Scientist: The target is mitochondrial import inner membrane translocase subunit Tim21, from rosids.

Target sequence: MFVAGYKIFNKALKRVQDDAQVRMRVGYPITGYGQESRNRAARQRIPNRIWHDEEGVEHVEVNFYIRGPHGAGKVFAEMFNDQADKQWKYTYLIVQIQAPSQAQLILESYLPSYNAAN

Starting minibinder sequence: ERSALEELLYKAIRAKSERAFREAFDEFLRLWARNGGSESVDGYSIREIRRRFAFAYKAFRERLRQ

Structure prediction before any mutation:
């Protein structure tokens, strides 16, 4: 069964793991998980929301945590399926670094109406 | 007294260039992340604010299309 939420989670996590600024702050390798819990199964459940905008475009929103050898953070991601080419593109991808110190890294930023007709 | 969110939206509405619009939107994203990415900040629904940004961008783009 396809779950769009886990697909978008995997895309966002890979992009985060490959980002030089994130790696510099939290180290490498970087692991992702969905919730702060002692229960391993609960930690792997990725909070997500799937919805369609007024033009019928599918959007997927995921939130998850990351941890590396030197730090940790929270990731906020949303992607949409562009009707023009049927490819998933970011609306935003933001990493809130929580340790060792706070920082907000905008890895991707895409204006909400870019996927509409020009 | 306007909130920081309303001031960013107002800045986006008055933007004269795509760069200025993106700057306001990026500042909104930073504010949201700083507040933990919650569904509301200072009593404002983030989804509603994002909808307002999208509408403002459509209006901005229509003015440039001339």
């Amino acid at each position: 069964m396809f779950v769009a939420g886990y697909k978008i989670f995997n895309k966002a996590l890979k992009r985060v793991q490959d980002d030089a600024q994130v790696r510099m702050r939290v180290g490498y390798p970087i692991t992702g998980y969905g919730q702060e819990s002692r229960n391993r199964a609960a930690r792997q459940r990725i909070p997500n929301r799937i919805w369609h905008d007024e033009e019928g475009v599918e959007h997927v929103e995921v939130n998850f945590y990351i941890r590396g050898p030197h730090g940790a953070g929270k990731v906020f991601a949303e992607m949409f399926n562009d009707q023009a080419d049927k490819q998933w593109k970011y609306t935003y991808l933001i990493v809130q670094i929580q340790a060792p110190s706070q920082a907000q890294l905008i890895l991707e930023s895409y204006l909400p109406s870019y996927n509409a007709a020009n | 007294e306007r909130s920081a969110l309303e001031e960013l939206l107002y800045k986006a509405i008055r933007a004269k260039s795509e760069r200025a619009f993106r700057e306001a939107f990026d500042e909104f994203l930073r504010l949201w992340a700083r507040n933990g990415g919650s569904e509301s900040v200072d009593g404002y629904s983030i989804r509603e604010i994002r909808r307002r940004f999208a509408f403002a961008y459509k209006a901005f783009r229509e003015r440039l299309r001339q």

Colleague: All the structures and binding outcomes here come from a model, not from measurement.

Scientist: How do Y57K and K58V together alter the binder's predicted interaction with the target?

Colleague: They diminish it. In the starting design, our first reference, helix 3 rests Y57 against target L111 and S113, while K58 touches S113 and forms a salt bridge with target E55. Valine cannot keep that bridge, but the variant has no reliable placement, and neither mutation can be singled out.

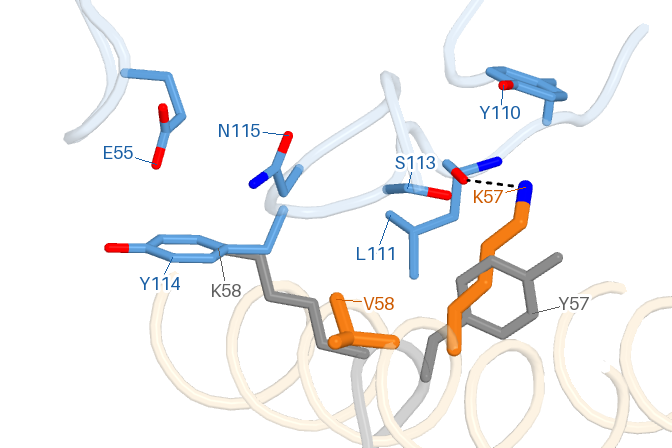
Y57K and K58V near target E55, L111 and S113, with old side chains gray, new ones orange and target residues blue. In every panel, a dashed line is a polar contact in that particular model; the text goes by what most predictions agree on, which may be fewer bonds.

Scientist: Is the combination F21V, R22Y, F25M and Y57G expected to enhance or reduce affinity?

Colleague: It is expected to reduce it. Binder F21 and F25, on helix 2, join Y57 around target L111, and R22 hydrogen-bonds to target S109. Removing those rings plausibly uncovers the leucine, though the model cannot settle on a pose to show it.

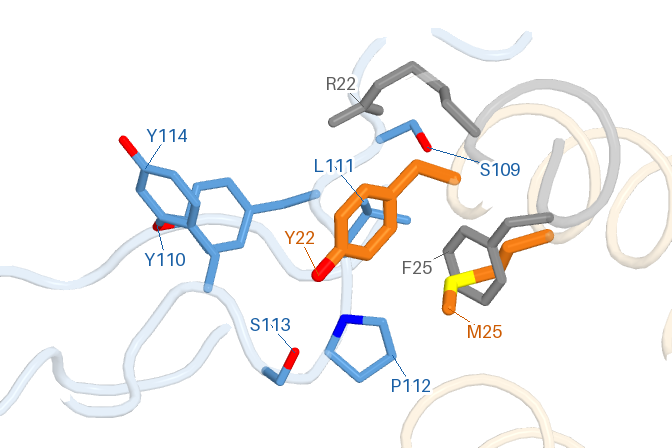
R22Y and F25M laid onto the earlier pose, near target S109 and L111.

Scientist: Should I expect R47Q to boost binding?

Colleague: Yes, a boost is predicted. R47, on helix 3, puts a positive charge close to target R49. Neutral glutamine only grazes R49 and E61, so relief of repulsion is the likely benefit. Binder Y57 also gains contact with target P112. This becomes the reference.

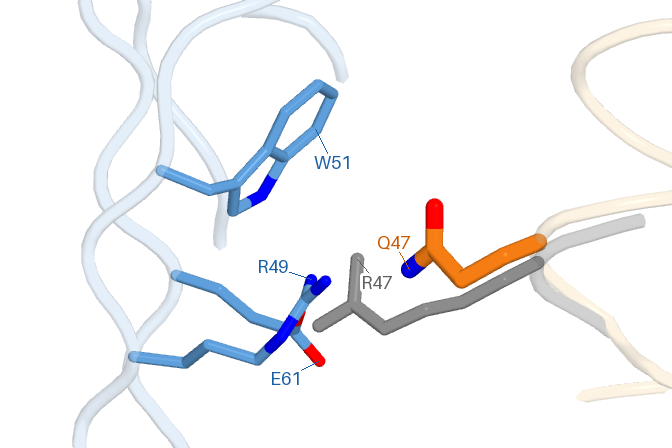
R47Q beside target R49, W51 and E61.

Scientist: Is predicted binding better after R51Q?

Colleague: No, about the same. Neither side chain at this helix 3 position holds a steady target contact, and binder L29 loses touch with target Y92. The reference stays.

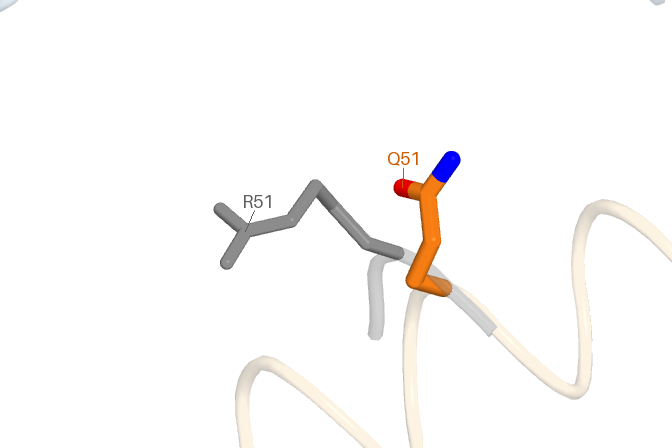
R51Q, with no target residue close enough to draw.

Scientist: What does R50E do to the modelled interaction?

Colleague: It weakens it, leaving no dependable pose. Binder R50, on helix 3, forms a salt bridge with target E78. Glutamate would face that acid with another negative charge, which probably repels.

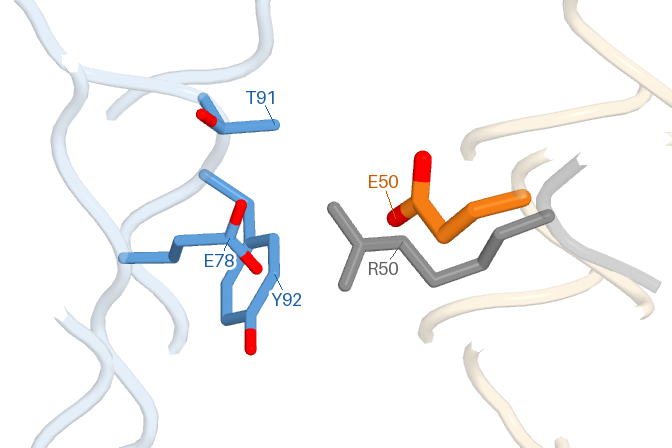
R50E laid onto the earlier pose, near target E78, T91 and Y92.

Scientist: Would R22Q with I46H raise or lower affinity?

Colleague: The prediction is lower. Binder R22 hydrogen-bonds to target S109 and lies against L111, while I46, on helix 3, has no lasting contact. Shorter glutamine may not reach as well, but the placement is uncertain and either mutation could be responsible.

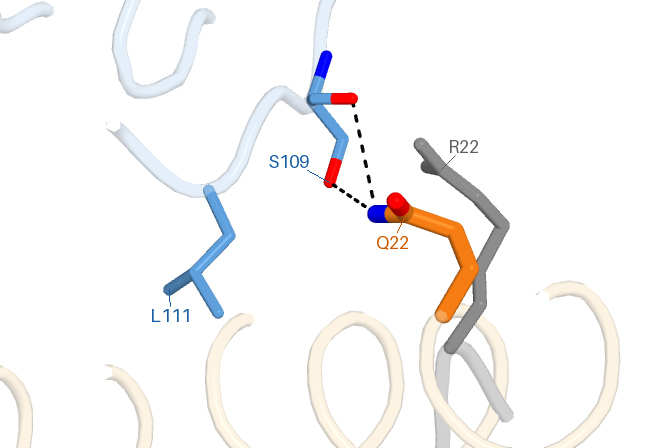
R22Q near target S109 and L111.

Scientist: Is a boost likely from W32F, F53H, A54G and R65K?

Colleague: No, expect a decline. Binder W32, on helix 2, leans on target Y92. On helix 3, F53 has no steady partner, and A54 and R65 just brush target P112 and N118. A smaller ring offers less surface and glycine can loosen a helix, but without a trustworthy pose these remain guesses.

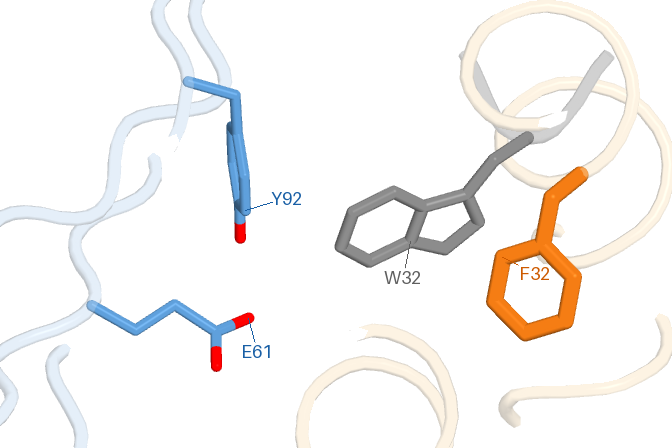
W32F laid onto the earlier pose, near target E61 and Y92.

Scientist: Is binding better with A33V, R50L, R51Q and Y57K?

Colleague: Far better, the model predicts, and this is the new reference. On helix 2, A33 touches only target F76. The larger valine also reaches I94, Q96 and Q104 on the target's strands, and its backbone hydrogen-bonds to Q96. Binder L50 gives up the E78 salt bridge to nestle against target T91. Q51 now meets target W51 and D53 and hydrogen-bonds to the E54 backbone, while K57 trades the tyrosine's packing for a hydrogen bond to the target L111 backbone.

Elsewhere, binder F25 gains target S109, E39 bridges to R49 and Q47 settles against W51, though R22 leaves L111. No single mutation earns the credit. R51Q is neutral alone and Y57K appears in an earlier losing pair, so context seems to matter.

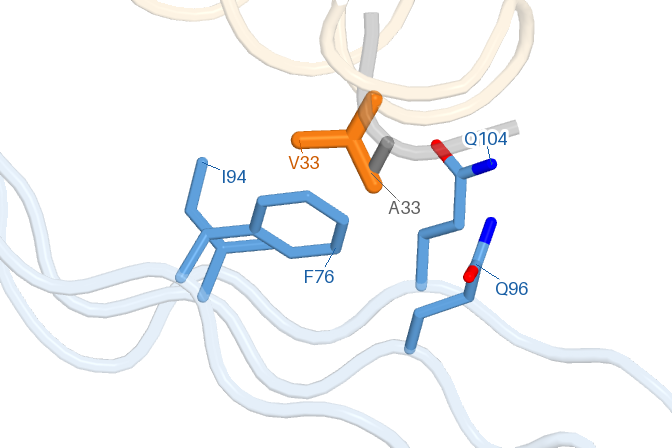
A33V among target F76, I94, Q96 and Q104.

Scientist: How does Q47D change the interaction?

Colleague: It is predicted to weaken sharply, with no clear pose. Binder Q47 lies against target W51. Aspartate is shorter and brings a negative charge near target E61 and E78, which may outweigh any attraction to R49. Of the residues seen here, neutral glutamine does best.

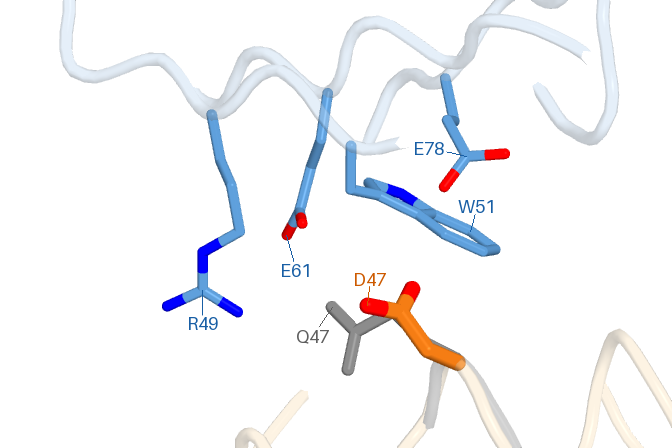
Q47D laid onto the earlier pose, near target R49, W51, E61 and E78.

Scientist: Is F25W expected to enhance or reduce affinity?

Colleague: To reduce it greatly. Binder F25 fits against target S109 and L111. Tryptophan keeps L111 but swaps S109 for T91, while binder W32 gains target F76 and L50 gains Y92. Those contacts don't explain so large a drop; perhaps the double ring is too bulky.

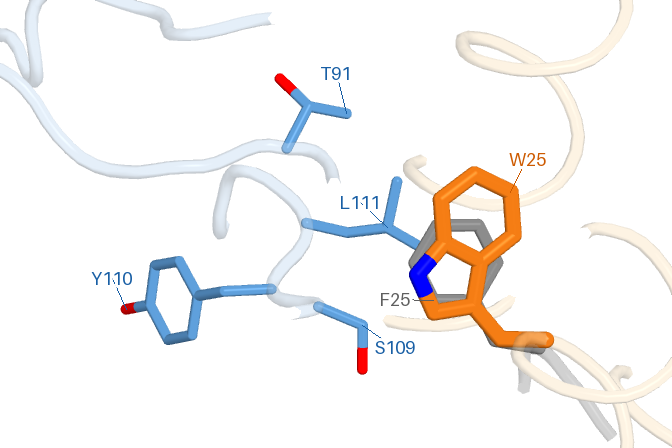
F25W near target T91, S109 and L111.

Scientist: Should I expect a gain from R34A, E39G, Q47E and K58R?

Colleague: No, expect a steep decline. Binder R34 only skims target Q96 and Q104, and K58 skims Y114 and N115. Glycine removes the salt bridge from loop residue E39 to target R49, and position 47, beside target W51, again becomes acidic. That echoes Q47D, but the pose is unresolved and the cause isn't isolated.

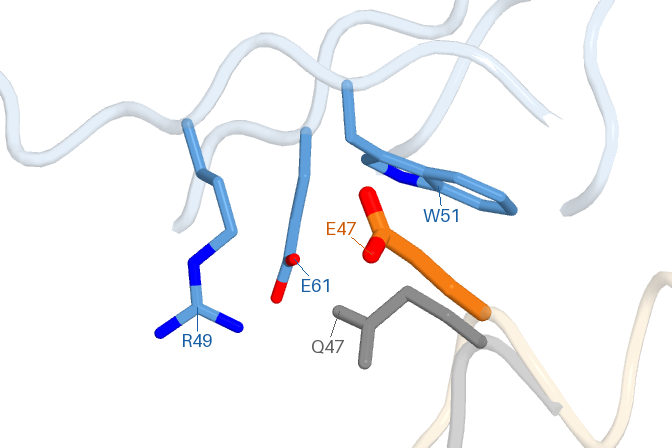
Q47E laid onto the earlier pose, near target R49, W51 and E61.

Scientist: Is binding better after D26E and K58R?

Colleague: Better in the prediction, yes. D26, on helix 2, touches target I106 and hydrogen-bonds to S109. Glutamate keeps both and, being a carbon longer, also packs against S109. Binder R58 still grazes target Y114 and N115, and now E55 too. Extra reach may help at either site, and both mutations enter the reference.

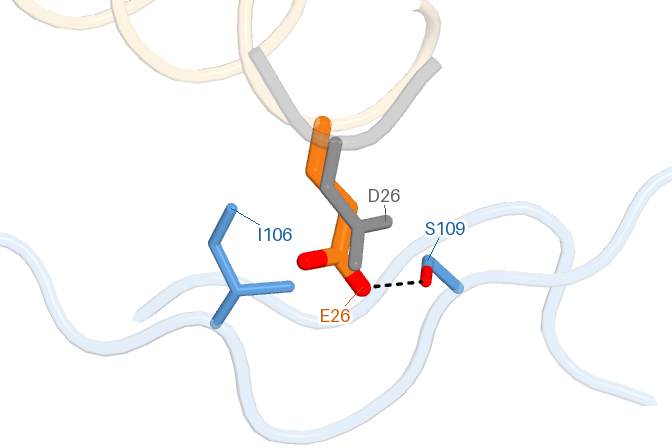
D26E beside target I106 and S109.

Scientist: What is the effect of I46H on its own?

Colleague: The modelled interaction is diminished. Where binder I46 has no steady contact, histidine hydrogen-bonds to target E78 and Y92 and rests on Y92. However, binder V33 loses its backbone bond to target Q96. The new contacts may come at the cost of a better fit elsewhere.

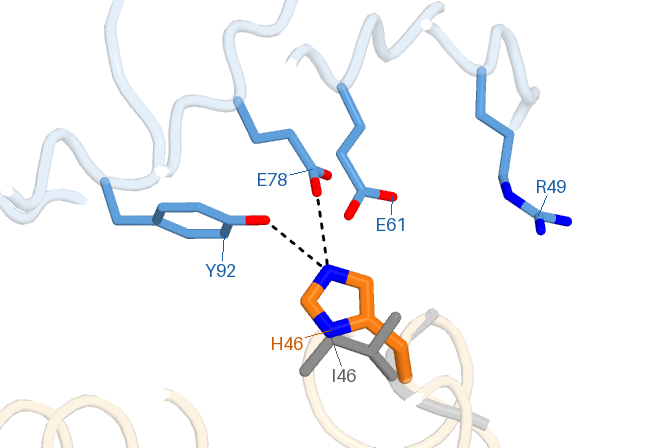
I46H near target E78 and Y92.

Scientist: Would F55R enhance or reduce affinity?

Colleague: It is expected to enhance it. F55, on helix 3, lies against target E54 in an acidic loop. Arginine keeps that contact and adds a salt bridge, so it probably suits the charged surface better than a hydrophobic ring. This becomes the reference.

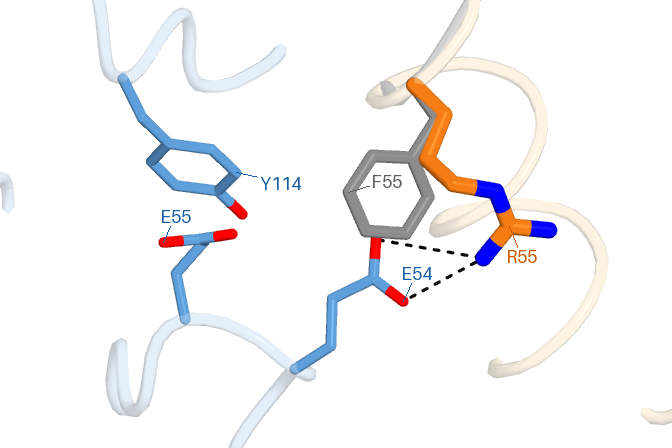
F55R near target E54 and E55.

Scientist: Should R22V, L29M, E39I and R58K boost binding?

Colleague: No, a large decline is predicted. Binder V22 loses the arginine's hydrogen bonds to target S109, and I39 loses the salt bridge to R49. K58 lies on target Y114, whereas R58 bridges to E55 in this reference. Binder M29 keeps target Y92 and I94 and adds I106. W32 and A54 gain target F76 and P112, while E26 stops packing against S109. The added packing apparently cannot replace the lost polar links.

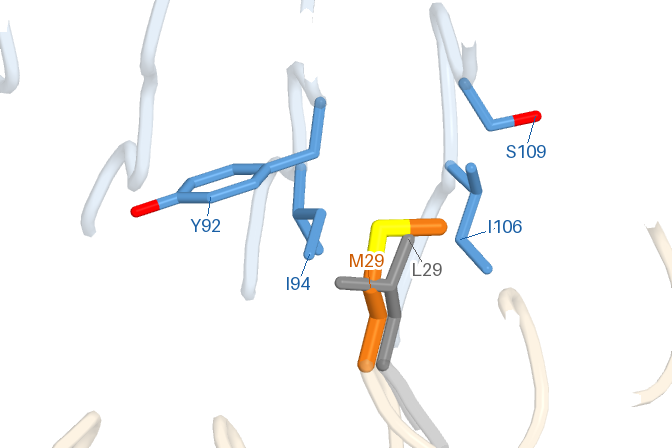
L29M near target Y92, I94 and I106.

Scientist: Is binding any better with F25Y, E26H, R34H and R58Y?

Colleague: No, it is predicted to be about unchanged. Binder Y25 keeps the phenylalanine's contacts and adds a hydrogen bond to the target T91 backbone. H26 still touches target I106 and bonds to S109, though without packing against it, and H34, like the arginine, just brushes Q104. Y58 exchanges the E55 bridge for target Y114 and A116. Binder L29 gains target I106, but R22 loses a bond to S109 and R55 its packing against E54. Gains and losses may cancel, and the reference stays.

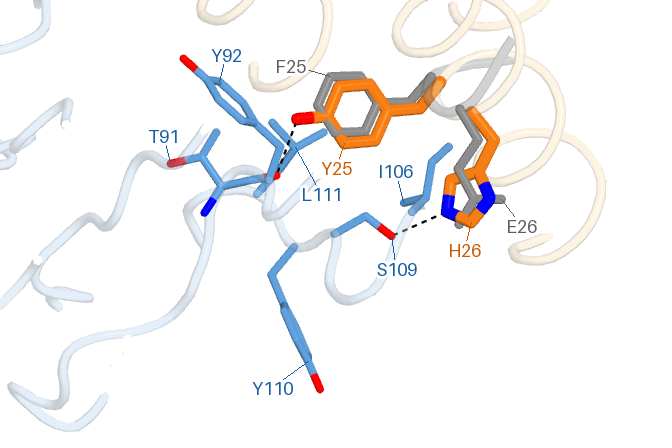
F25Y and E26H near target T91, I106, S109 and L111.

Scientist: How do F21I and S40A alter the interaction?

Colleague: They enhance it in the model, and both join the reference. Binder I21 makes lighter contact with target L111 than F21 does, and loop position 40 has no steady contact before or after. The contacts don't account for the gain.

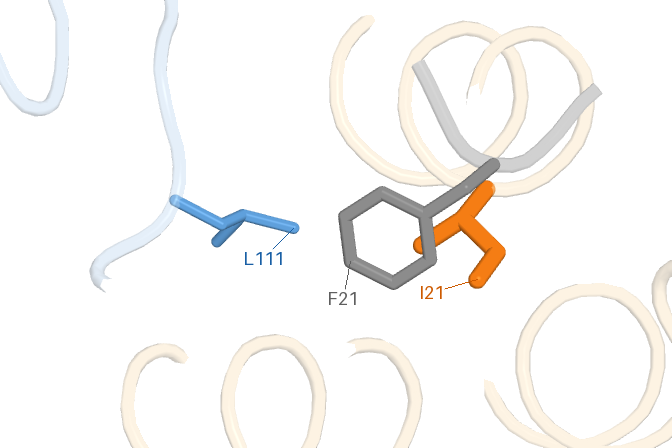
F21I beside target L111.

Scientist: Are L29Y and R61V expected to raise or lower affinity?

Colleague: To lower it. Binder L29 sits against target Y92 and I94, and R61, on helix 3, hydrogen-bonds to target S113. The variant adopts a different pose, with Y29 only grazing target A116 and V61 making no steady contact. Tyrosine may be too large for the leucine's place, though the lost bond could matter too.

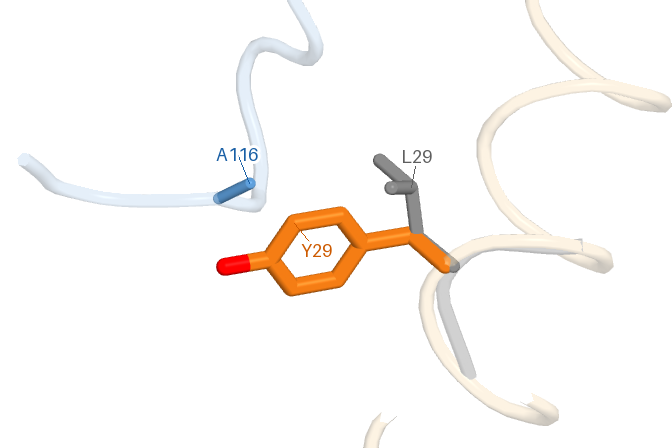
L29Y near target A116, with the old binder laid onto the new pose.

Scientist: Should I expect a boost from R30E and E39R?

Colleague: No, expect little change. Binder R30, on helix 2, hydrogen-bonds to the backbone of target Q104 and touches I106. E30 keeps I106 and bonds to Q104 through its own backbone, as R34 now does too. Binder R39 swaps the bridge to target R49 for one to E61, while sitting near R49's like charge. With both charges on offer, the target seems to accommodate either. The reference stays.

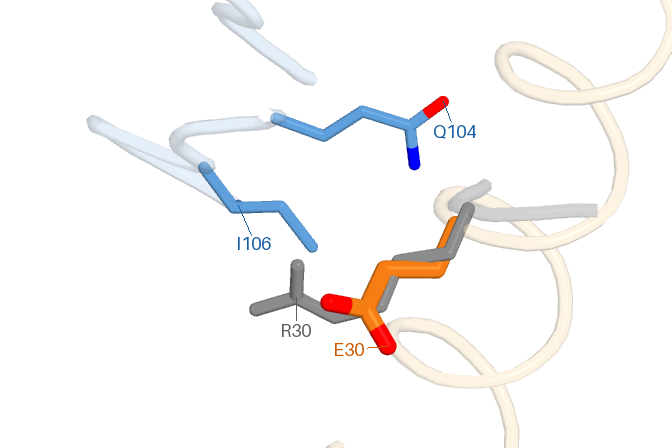
R30E beside target Q104 and I106.

Scientist: Which design is best overall?

Colleague: The variant that adds F21I and S40A, which also carries D26E, A33V, R47Q, R50L, R51Q, F55R, Y57K and K58R. It is predicted to bind far better than the start, with a confidently modelled interface.

Final sequence: ERSALEELLYKAIRAKSERAIREAFEEFLRLWVRNGGSEAVDGYSIQEILQRFARAKRAFRERLRQ

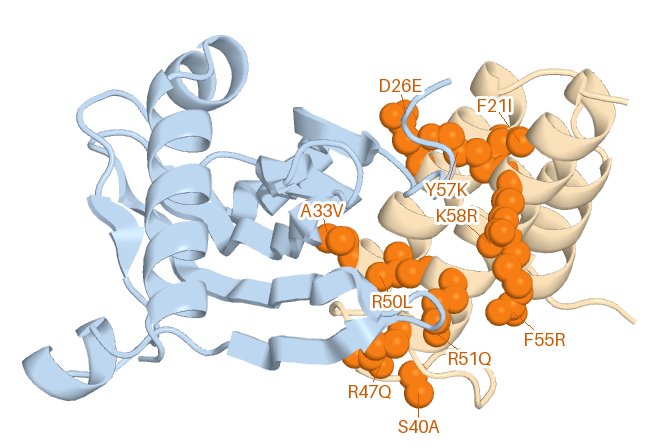
The final complex, with the target pale blue, the binder pale orange and side chains that differ from the start as orange spheres.

Scientist: So what does this target want from a binder?

Colleague: The predictions favor moderately sized hydrophobic side chains against its strands and L111. On the binder, that means a single aromatic ring at 25 beside L111, L29 against Y92 and I94, V33 among F76, I94 and Q96, and L50 against T91 and Y92, supported by W32 and F53.

Around these, they favor long polar side chains. Binder R22 and E26 bond to target S109, neutral Q47 and Q51 lie against W51, and K57 and R61 bond to L111 and S113. Binder R55 and R58 pair with the target's acidic E54 and E55, and a charged residue at 39 finds R49 or E61. Many of these choices appear only in combinations, so their separate worth is uncertain.

The predictions argue against arginine or an acid at binder position 47, glutamate at 50, tryptophan at 25, histidine at 46 and, less surely, tyrosine at 29. They also disfavor dropping several polar links at once, even in exchange for more packing.